The target is the osmotically inducible protein OsmY from an unclassified Dyella, possibly just one domain of it: MKPSQRGPRDEPGDPAGHAGEQGPRRAQPDDEDILHTICERLAGDADVDASEIDVSVRDGRVLLAGMVPSRQTRRDAEAIAESARGVHEVENRLKVESEDTPPF

The starting binder is an antibody Fv: VH: EVQLVESGPGLVQPSQSLSITCTVSGFYVMAYRMHWVRQSPGKGLEWLGVILIFGKTRYNAAFISRLSITKDNSKSQVFFKMNSLQPNDTAVYYCDRQERVFLPSDYWGQGTLVTVSA VL: DVLMTQSPLSLPVSLGDQASISCRSSQTLLDDDGDNYLEWYLQKPGQSPKLLIYKASNLEYGVPDRFSGSGSGTDFTLKISRVEAEDLGVYYCFQTFSRIHTFGGGTKLEIK

The site spans a helix running through Glu32, Cys39 and Ala43, a loop carrying Glu52, and strands bearing Asp54, Ser56 and Ala65. Numbering is sequential along each chain, with no antibody scheme. Binder residues are marked VH or VL, and unmarked ones are the target's. Every structure and binding change here is a computational prediction, not an observation.

The first design is VH F27P, in CDR-H1, where phenylalanine only grazes Glu32. Its predicted effect on binding, judged against the start, is an improvement, making it the incumbent. Proline packs against Glu32, and its rigid ring may reshape the loop, though the whole pose also moves.

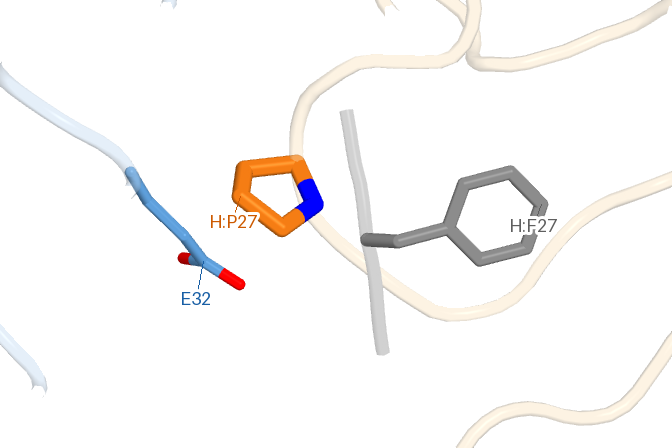
VH F27P beside Glu32, with the old side chain gray, the new one orange and target residues blue. In every panel, a dashed line is a polar contact in that particular model; the text goes by what most predictions agree on, which may be fewer bonds.

VH L52I alters a CDR-H2 leucine resting on Glu52. It would seem that this leaves predicted affinity lower. Isoleucine merely brushes Ser51 and Asp54 in a shifted pose, perhaps because branching next to the backbone fits poorly here.

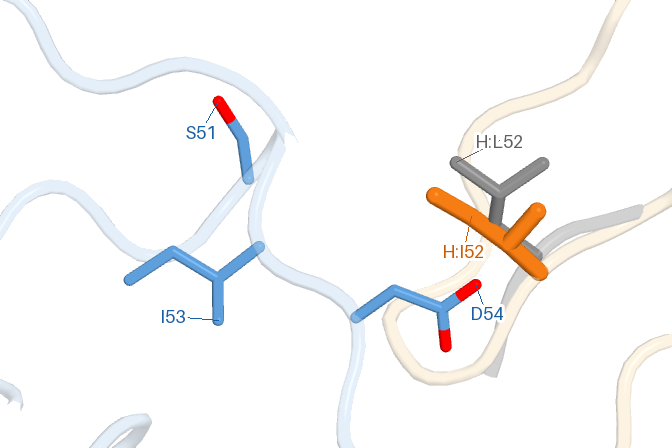
VH L52I with Ser51, Ile53 and Asp54.

VL Y37D+L59W replaces a CDR-L1 tyrosine touching Phe104 and a CDR-L2 leucine with no steady contact. Modelling places the pair far below the incumbent. Neither new residue holds onto the target. Losing the aromatic contact may hurt, but the two effects cannot be separated.

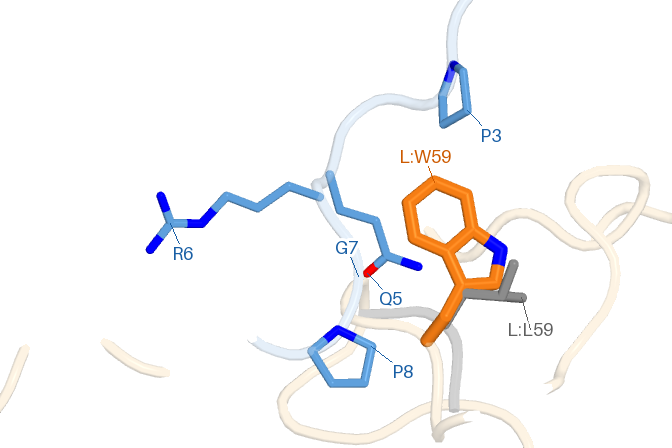
VL L59W with target residues Pro3 and Gln5 through Pro8.

VH F54N changes the CDR-H2 ring nestled among Cys39, Leu42, Ala43 and Ala50. The predicted effect is a large reduction in binding, and no reliable pose emerges. A small polar amide is probably a poor filler for this hydrophobic pocket.

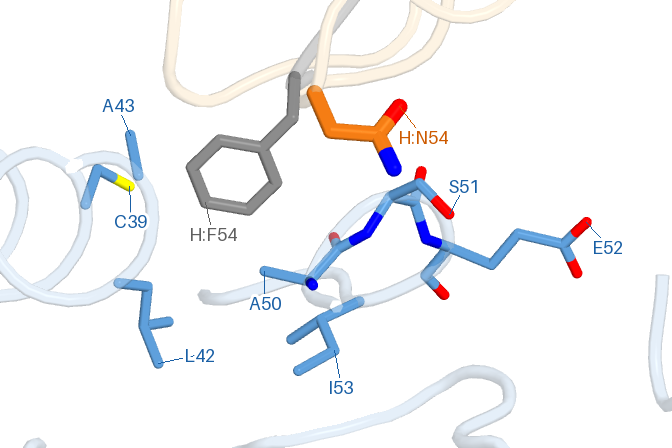
VH F54N with Cys39, Leu42, Ala43 and Ala50.

VH P27F+R58Y undoes the proline on Glu32 and replaces a CDR-H2 arginine that salt-bridges Glu52 and hydrogen-bonds to the Phe104 backbone. Predicted affinity comes out higher, and this becomes the incumbent. VH Phe27 makes no lasting contact, while VH Tyr58 both hydrogen-bonds to Glu52 and packs against it. Since R58Y is now the only difference from the start, it earns the gain over that design, plausibly by combining a polar bond with a broad ring.

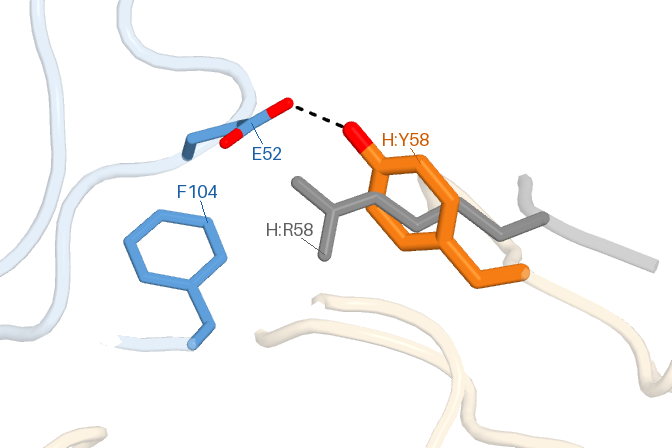
VH R58Y with Glu52 and Phe104.

VL D31Q neutralizes a CDR-L1 aspartate salt-bridged to Lys95. The model ranks it below the incumbent. Glutamine still hydrogen-bonds to the lysine, but the pose shifts, and the charge attraction is likely missed.

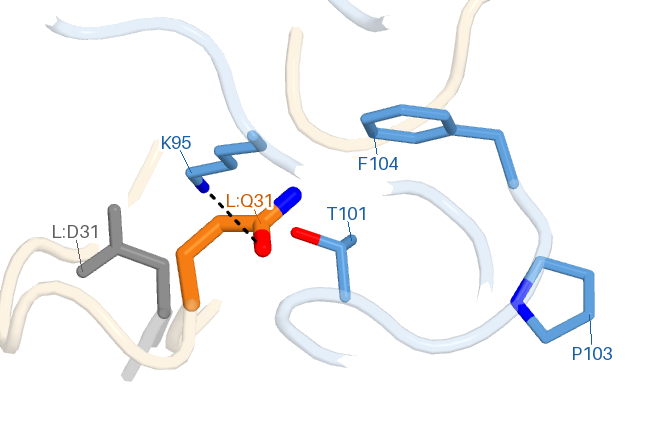
VL D31Q with Lys95, Thr101, Pro103 and Phe104.

VL Y37F takes the hydroxyl off a tyrosine now lying against Pro103. The computed effect is a reduction in binding. Phenylalanine loses steady contact as the pose moves. The hydroxyl may help seat the ring, although the contacts show no hydrogen bond from it to the target.

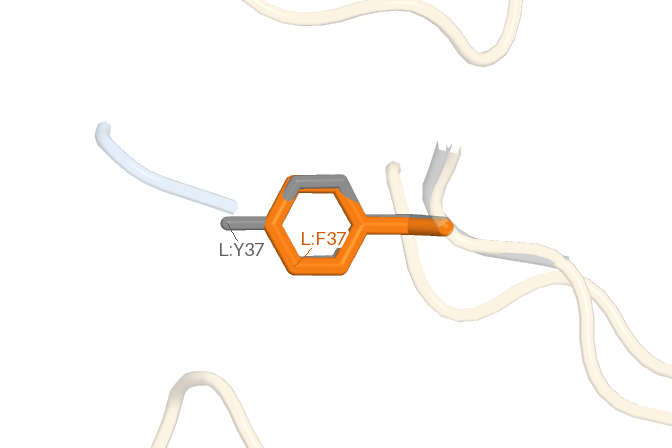
Close-up of VL Y37F, with no target residue near enough to draw.

VH L103Y enlarges a CDR-H3 leucine that touches Glu11. This appears to leave predicted affinity much lower. Tyrosine finds no stable partner, and in the altered pose VH Phe54 loses Ile53 and VH Glu99 loses its bond to Ser56. The extra bulk may disturb the loop.

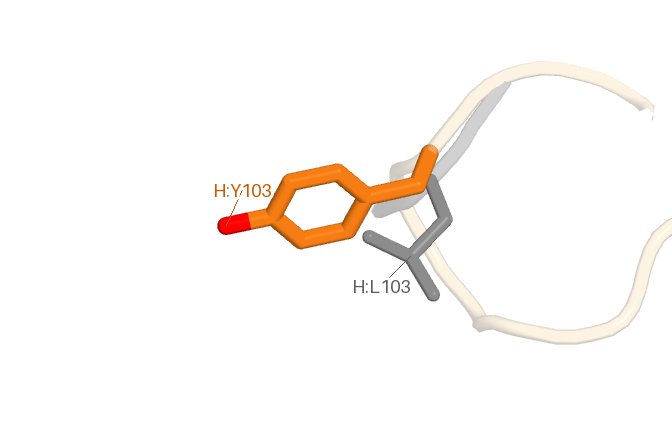
Close-up of VH L103Y, with no target residue near enough to draw.

VL F97Y adds a hydroxyl to a CDR-L3 residue that packs on Pro103 and shares a backbone hydrogen bond with Phe104. The prediction puts it about level with the incumbent, which stays. Tyrosine leans on Thr101 instead, apparently trading one hold on the target's tail for another.

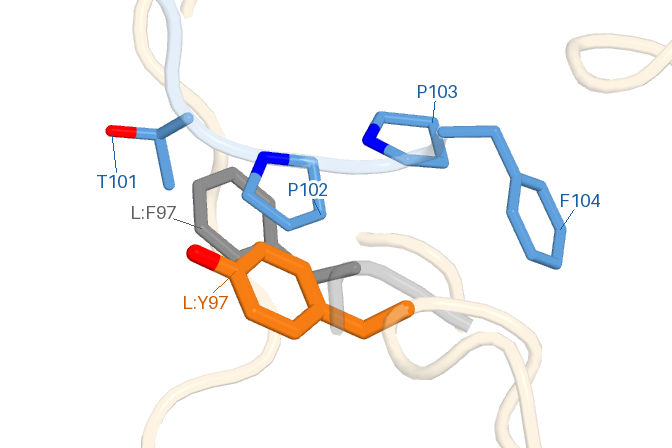
VL F97Y with Thr101, Pro102, Pro103 and Phe104.

VH R100S shortens a CDR-H3 arginine that salt-bridges Asp14, hydrogen-bonds to Ser56 and touches Leu63. The modelled effect is weaker binding. Serine packs only against Asp54 in a shifted pose, probably too little to repay what is lost.

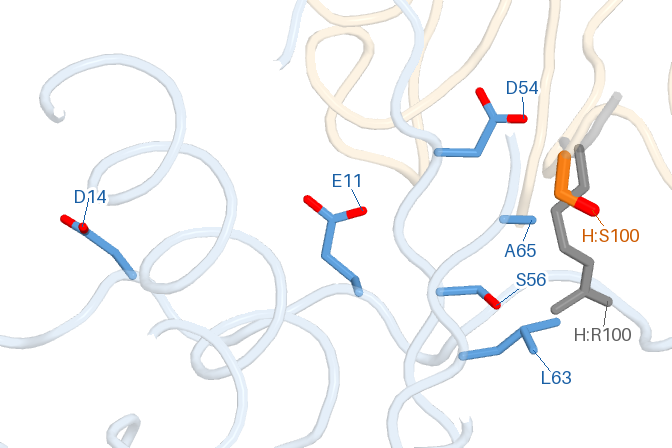
VH R100S with Asp14, Asp54, Ser56, Leu63 and Ala65.

VH R100N replaces the same arginine, with its links to Asp14, Ser56 and Leu63. It would seem to leave predicted affinity higher, and it takes over as the incumbent. Asparagine contacts both Asp54 and Ala65, while VH Val101 gains Gly66 and Pro103, and VH Phe102 gains Lys95. A mid-sized side chain may let the loop settle closer than arginine does while covering more surface than serine.

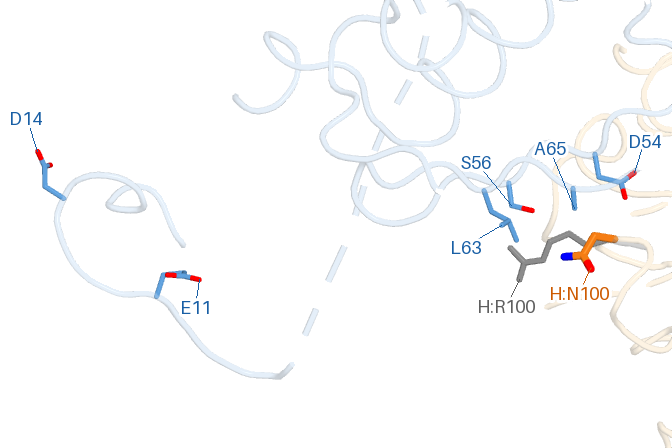
VH R100N with Asp14, Asp54, Ser56, Leu63 and Ala65.

VH M30Y swaps a CDR-H1 methionine lying along Leu35, His36 and Cys39. The model places it roughly even with the incumbent, so methionine stays. Tyrosine keeps Leu35 and His36 but not Cys39, suggesting that this helix face accepts either shape.

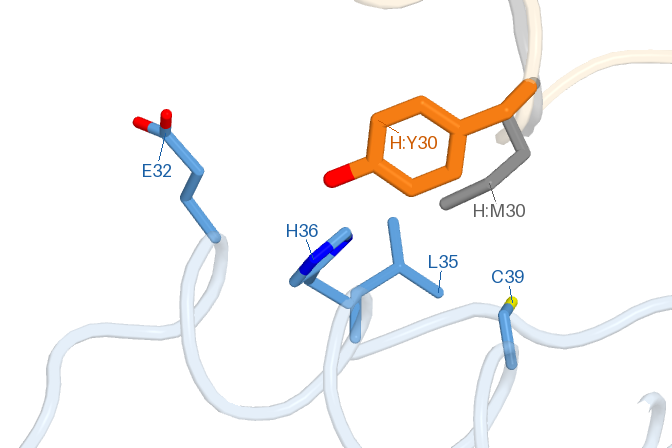
VH M30Y with Glu32, Leu35, His36 and Cys39.

VL D31I revisits the aspartate, which now only skims Lys95 and Thr101 through Pro103. The predicted effect is a reduction in binding. Isoleucine reaches Phe104, but the pose shifts and VL Asp32 lets go of Thr101. As with glutamine, removing the acid may unsettle the loop, though aspartate's faint contacts here leave the reason uncertain.

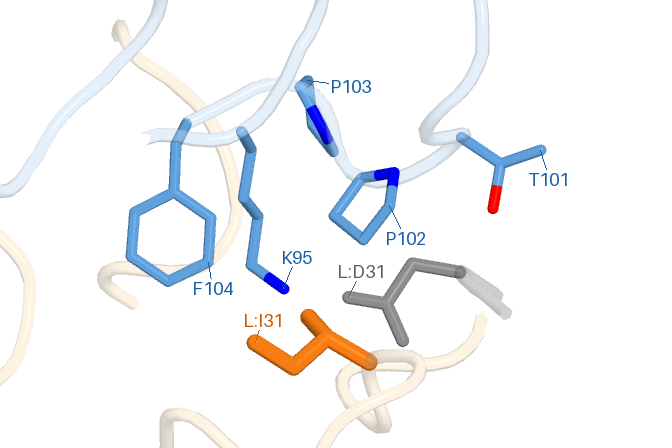
VL D31I with Lys95 and Thr101 through Phe104.

VH F102P changes a CDR-H3 ring spread across Ala65, Arg93, Lys95 and Pro103. Expected affinity ends up much lower. Proline keeps only Ala65, and VH Asn100 and VH Glu99 lose contacts as the pose moves. Both the missing aromatic surface and a constrained backbone probably contribute.

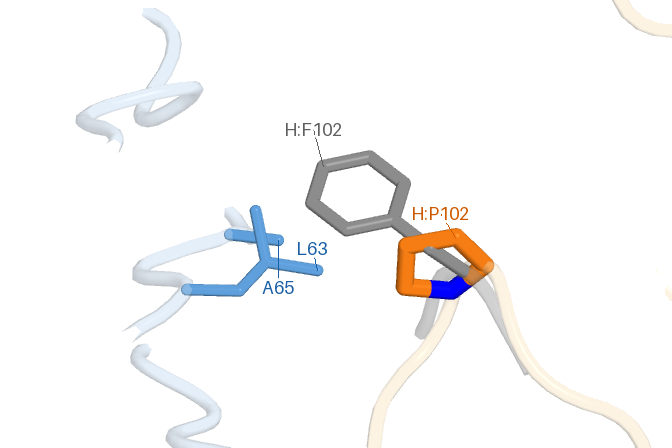
VH F102P with Leu63 and Ala65.

VH L52F returns to the leucine against Glu52. It is computed to be about level with the incumbent and is not kept. Phenylalanine makes the same contact. Like leucine, it lacks isoleucine's early branch, so shape may matter more than size.

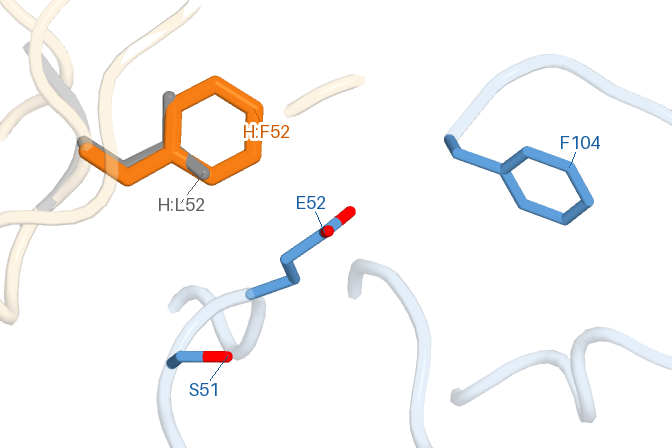
VH L52F with Ser51, Glu52 and Phe104.

VH F54Y adds a hydroxyl to the ring held by Cys39, Leu42, Ala43, Ala50 and Ile53. The modelled effect on binding is a reduction. Tyrosine picks up Ser51 but loses Leu42 as the pose shifts. Together with the asparagine result, this suggests a pocket that prefers a wholly nonpolar occupant.

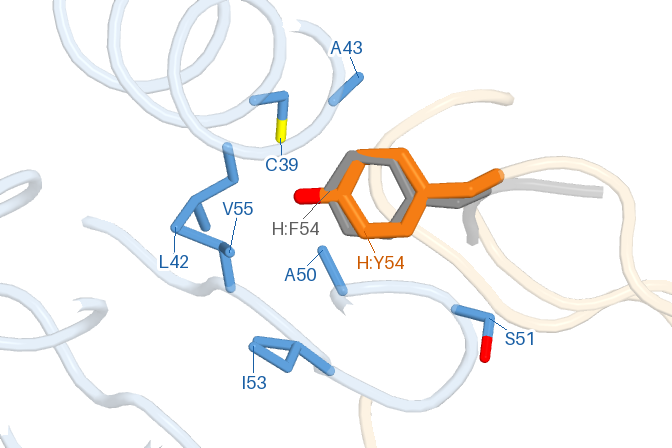
VH F54Y with Cys39, Leu42, Ala43, Ala50, Ser51 and Ile53.

VH Y58K+V101H replaces the tyrosine on Glu52 and a CDR-H3 valine that touches Gly66, Pro103 and Phe104 and bonds to Asp54 through its backbone. It would seem that the pair leaves predicted affinity lower. Lysine salt-bridges Glu52. Histidine keeps the Asp54 bond, touches Ala65 and hydrogen-bonds to the Gly66 backbone, but gives up the tail. Lost packing could explain the drop, though neither mutation can be blamed alone.

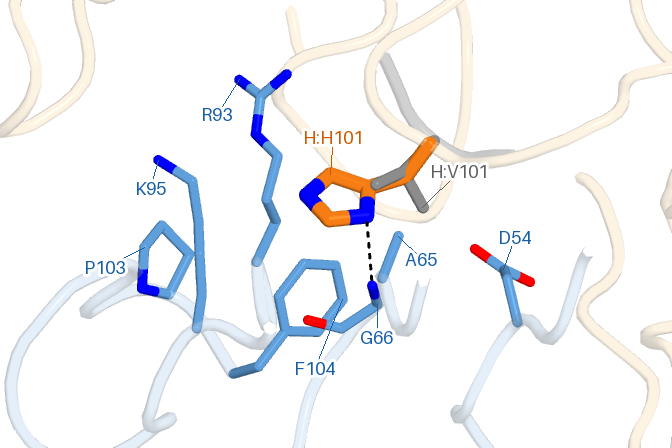
VH V101H with Asp54, Ala65, Gly66, Pro103 and Phe104.

The best design overall is VH R58Y+R100N, which has a confidently modelled interface and is predicted to bind far better than the start: VH: EVQLVESGPGLVQPSQSLSITCTVSGFYVMAYRMHWVRQSPGKGLEWLGVILIFGKTYYNAAFISRLSITKDNSKSQVFFKMNSLQPNDTAVYYCDRQENVFLPSDYWGQGTLVTVSA VL: DVLMTQSPLSLPVSLGDQASISCRSSQTLLDDDGDNYLEWYLQKPGQSPKLLIYKASNLEYGVPDRFSGSGSGTDFTLKISRVEAEDLGVYYCFQTFSRIHTFGGGTKLEIK

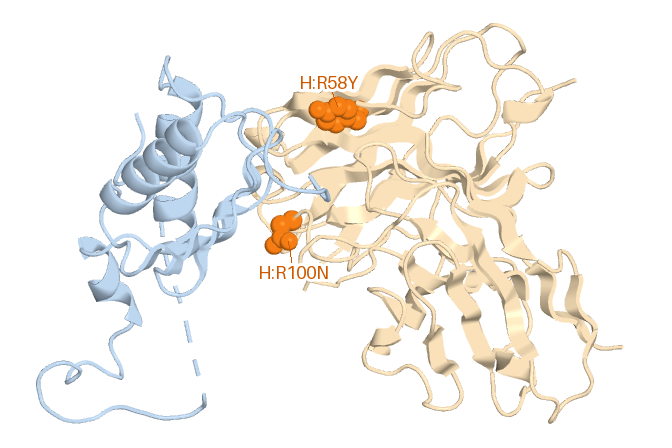
The final complex, with the target pale blue, the binder pale orange and the side chains that differ from the start as orange spheres.

For this target, the predictions favor two aromatic anchors: phenylalanine at VH 54 in the pocket around Cys39 and Leu42, and phenylalanine at VH 102 across Ala65, Arg93 and Lys95. Near the acidic Glu52 and Asp54, close fit seems to count as well as charge. Tyrosine at VH 58 and asparagine at VH 100 both beat arginine, while VH Arg33, VH Lys56 and VL Arg99 keep their salt bridges, untested by mutation. The target's tail is held by VH Val101 and the light chain, where VL Tyr37 and an acid at VL 31 are preferred.

There is room for tyrosine at VH 30 or VL 97 and phenylalanine at VH 52, with no predicted gain. The models argue against polar groups at VH 54, isoleucine at VH 52, serine at VH 100, proline at VH 102 and tyrosine at VH 103.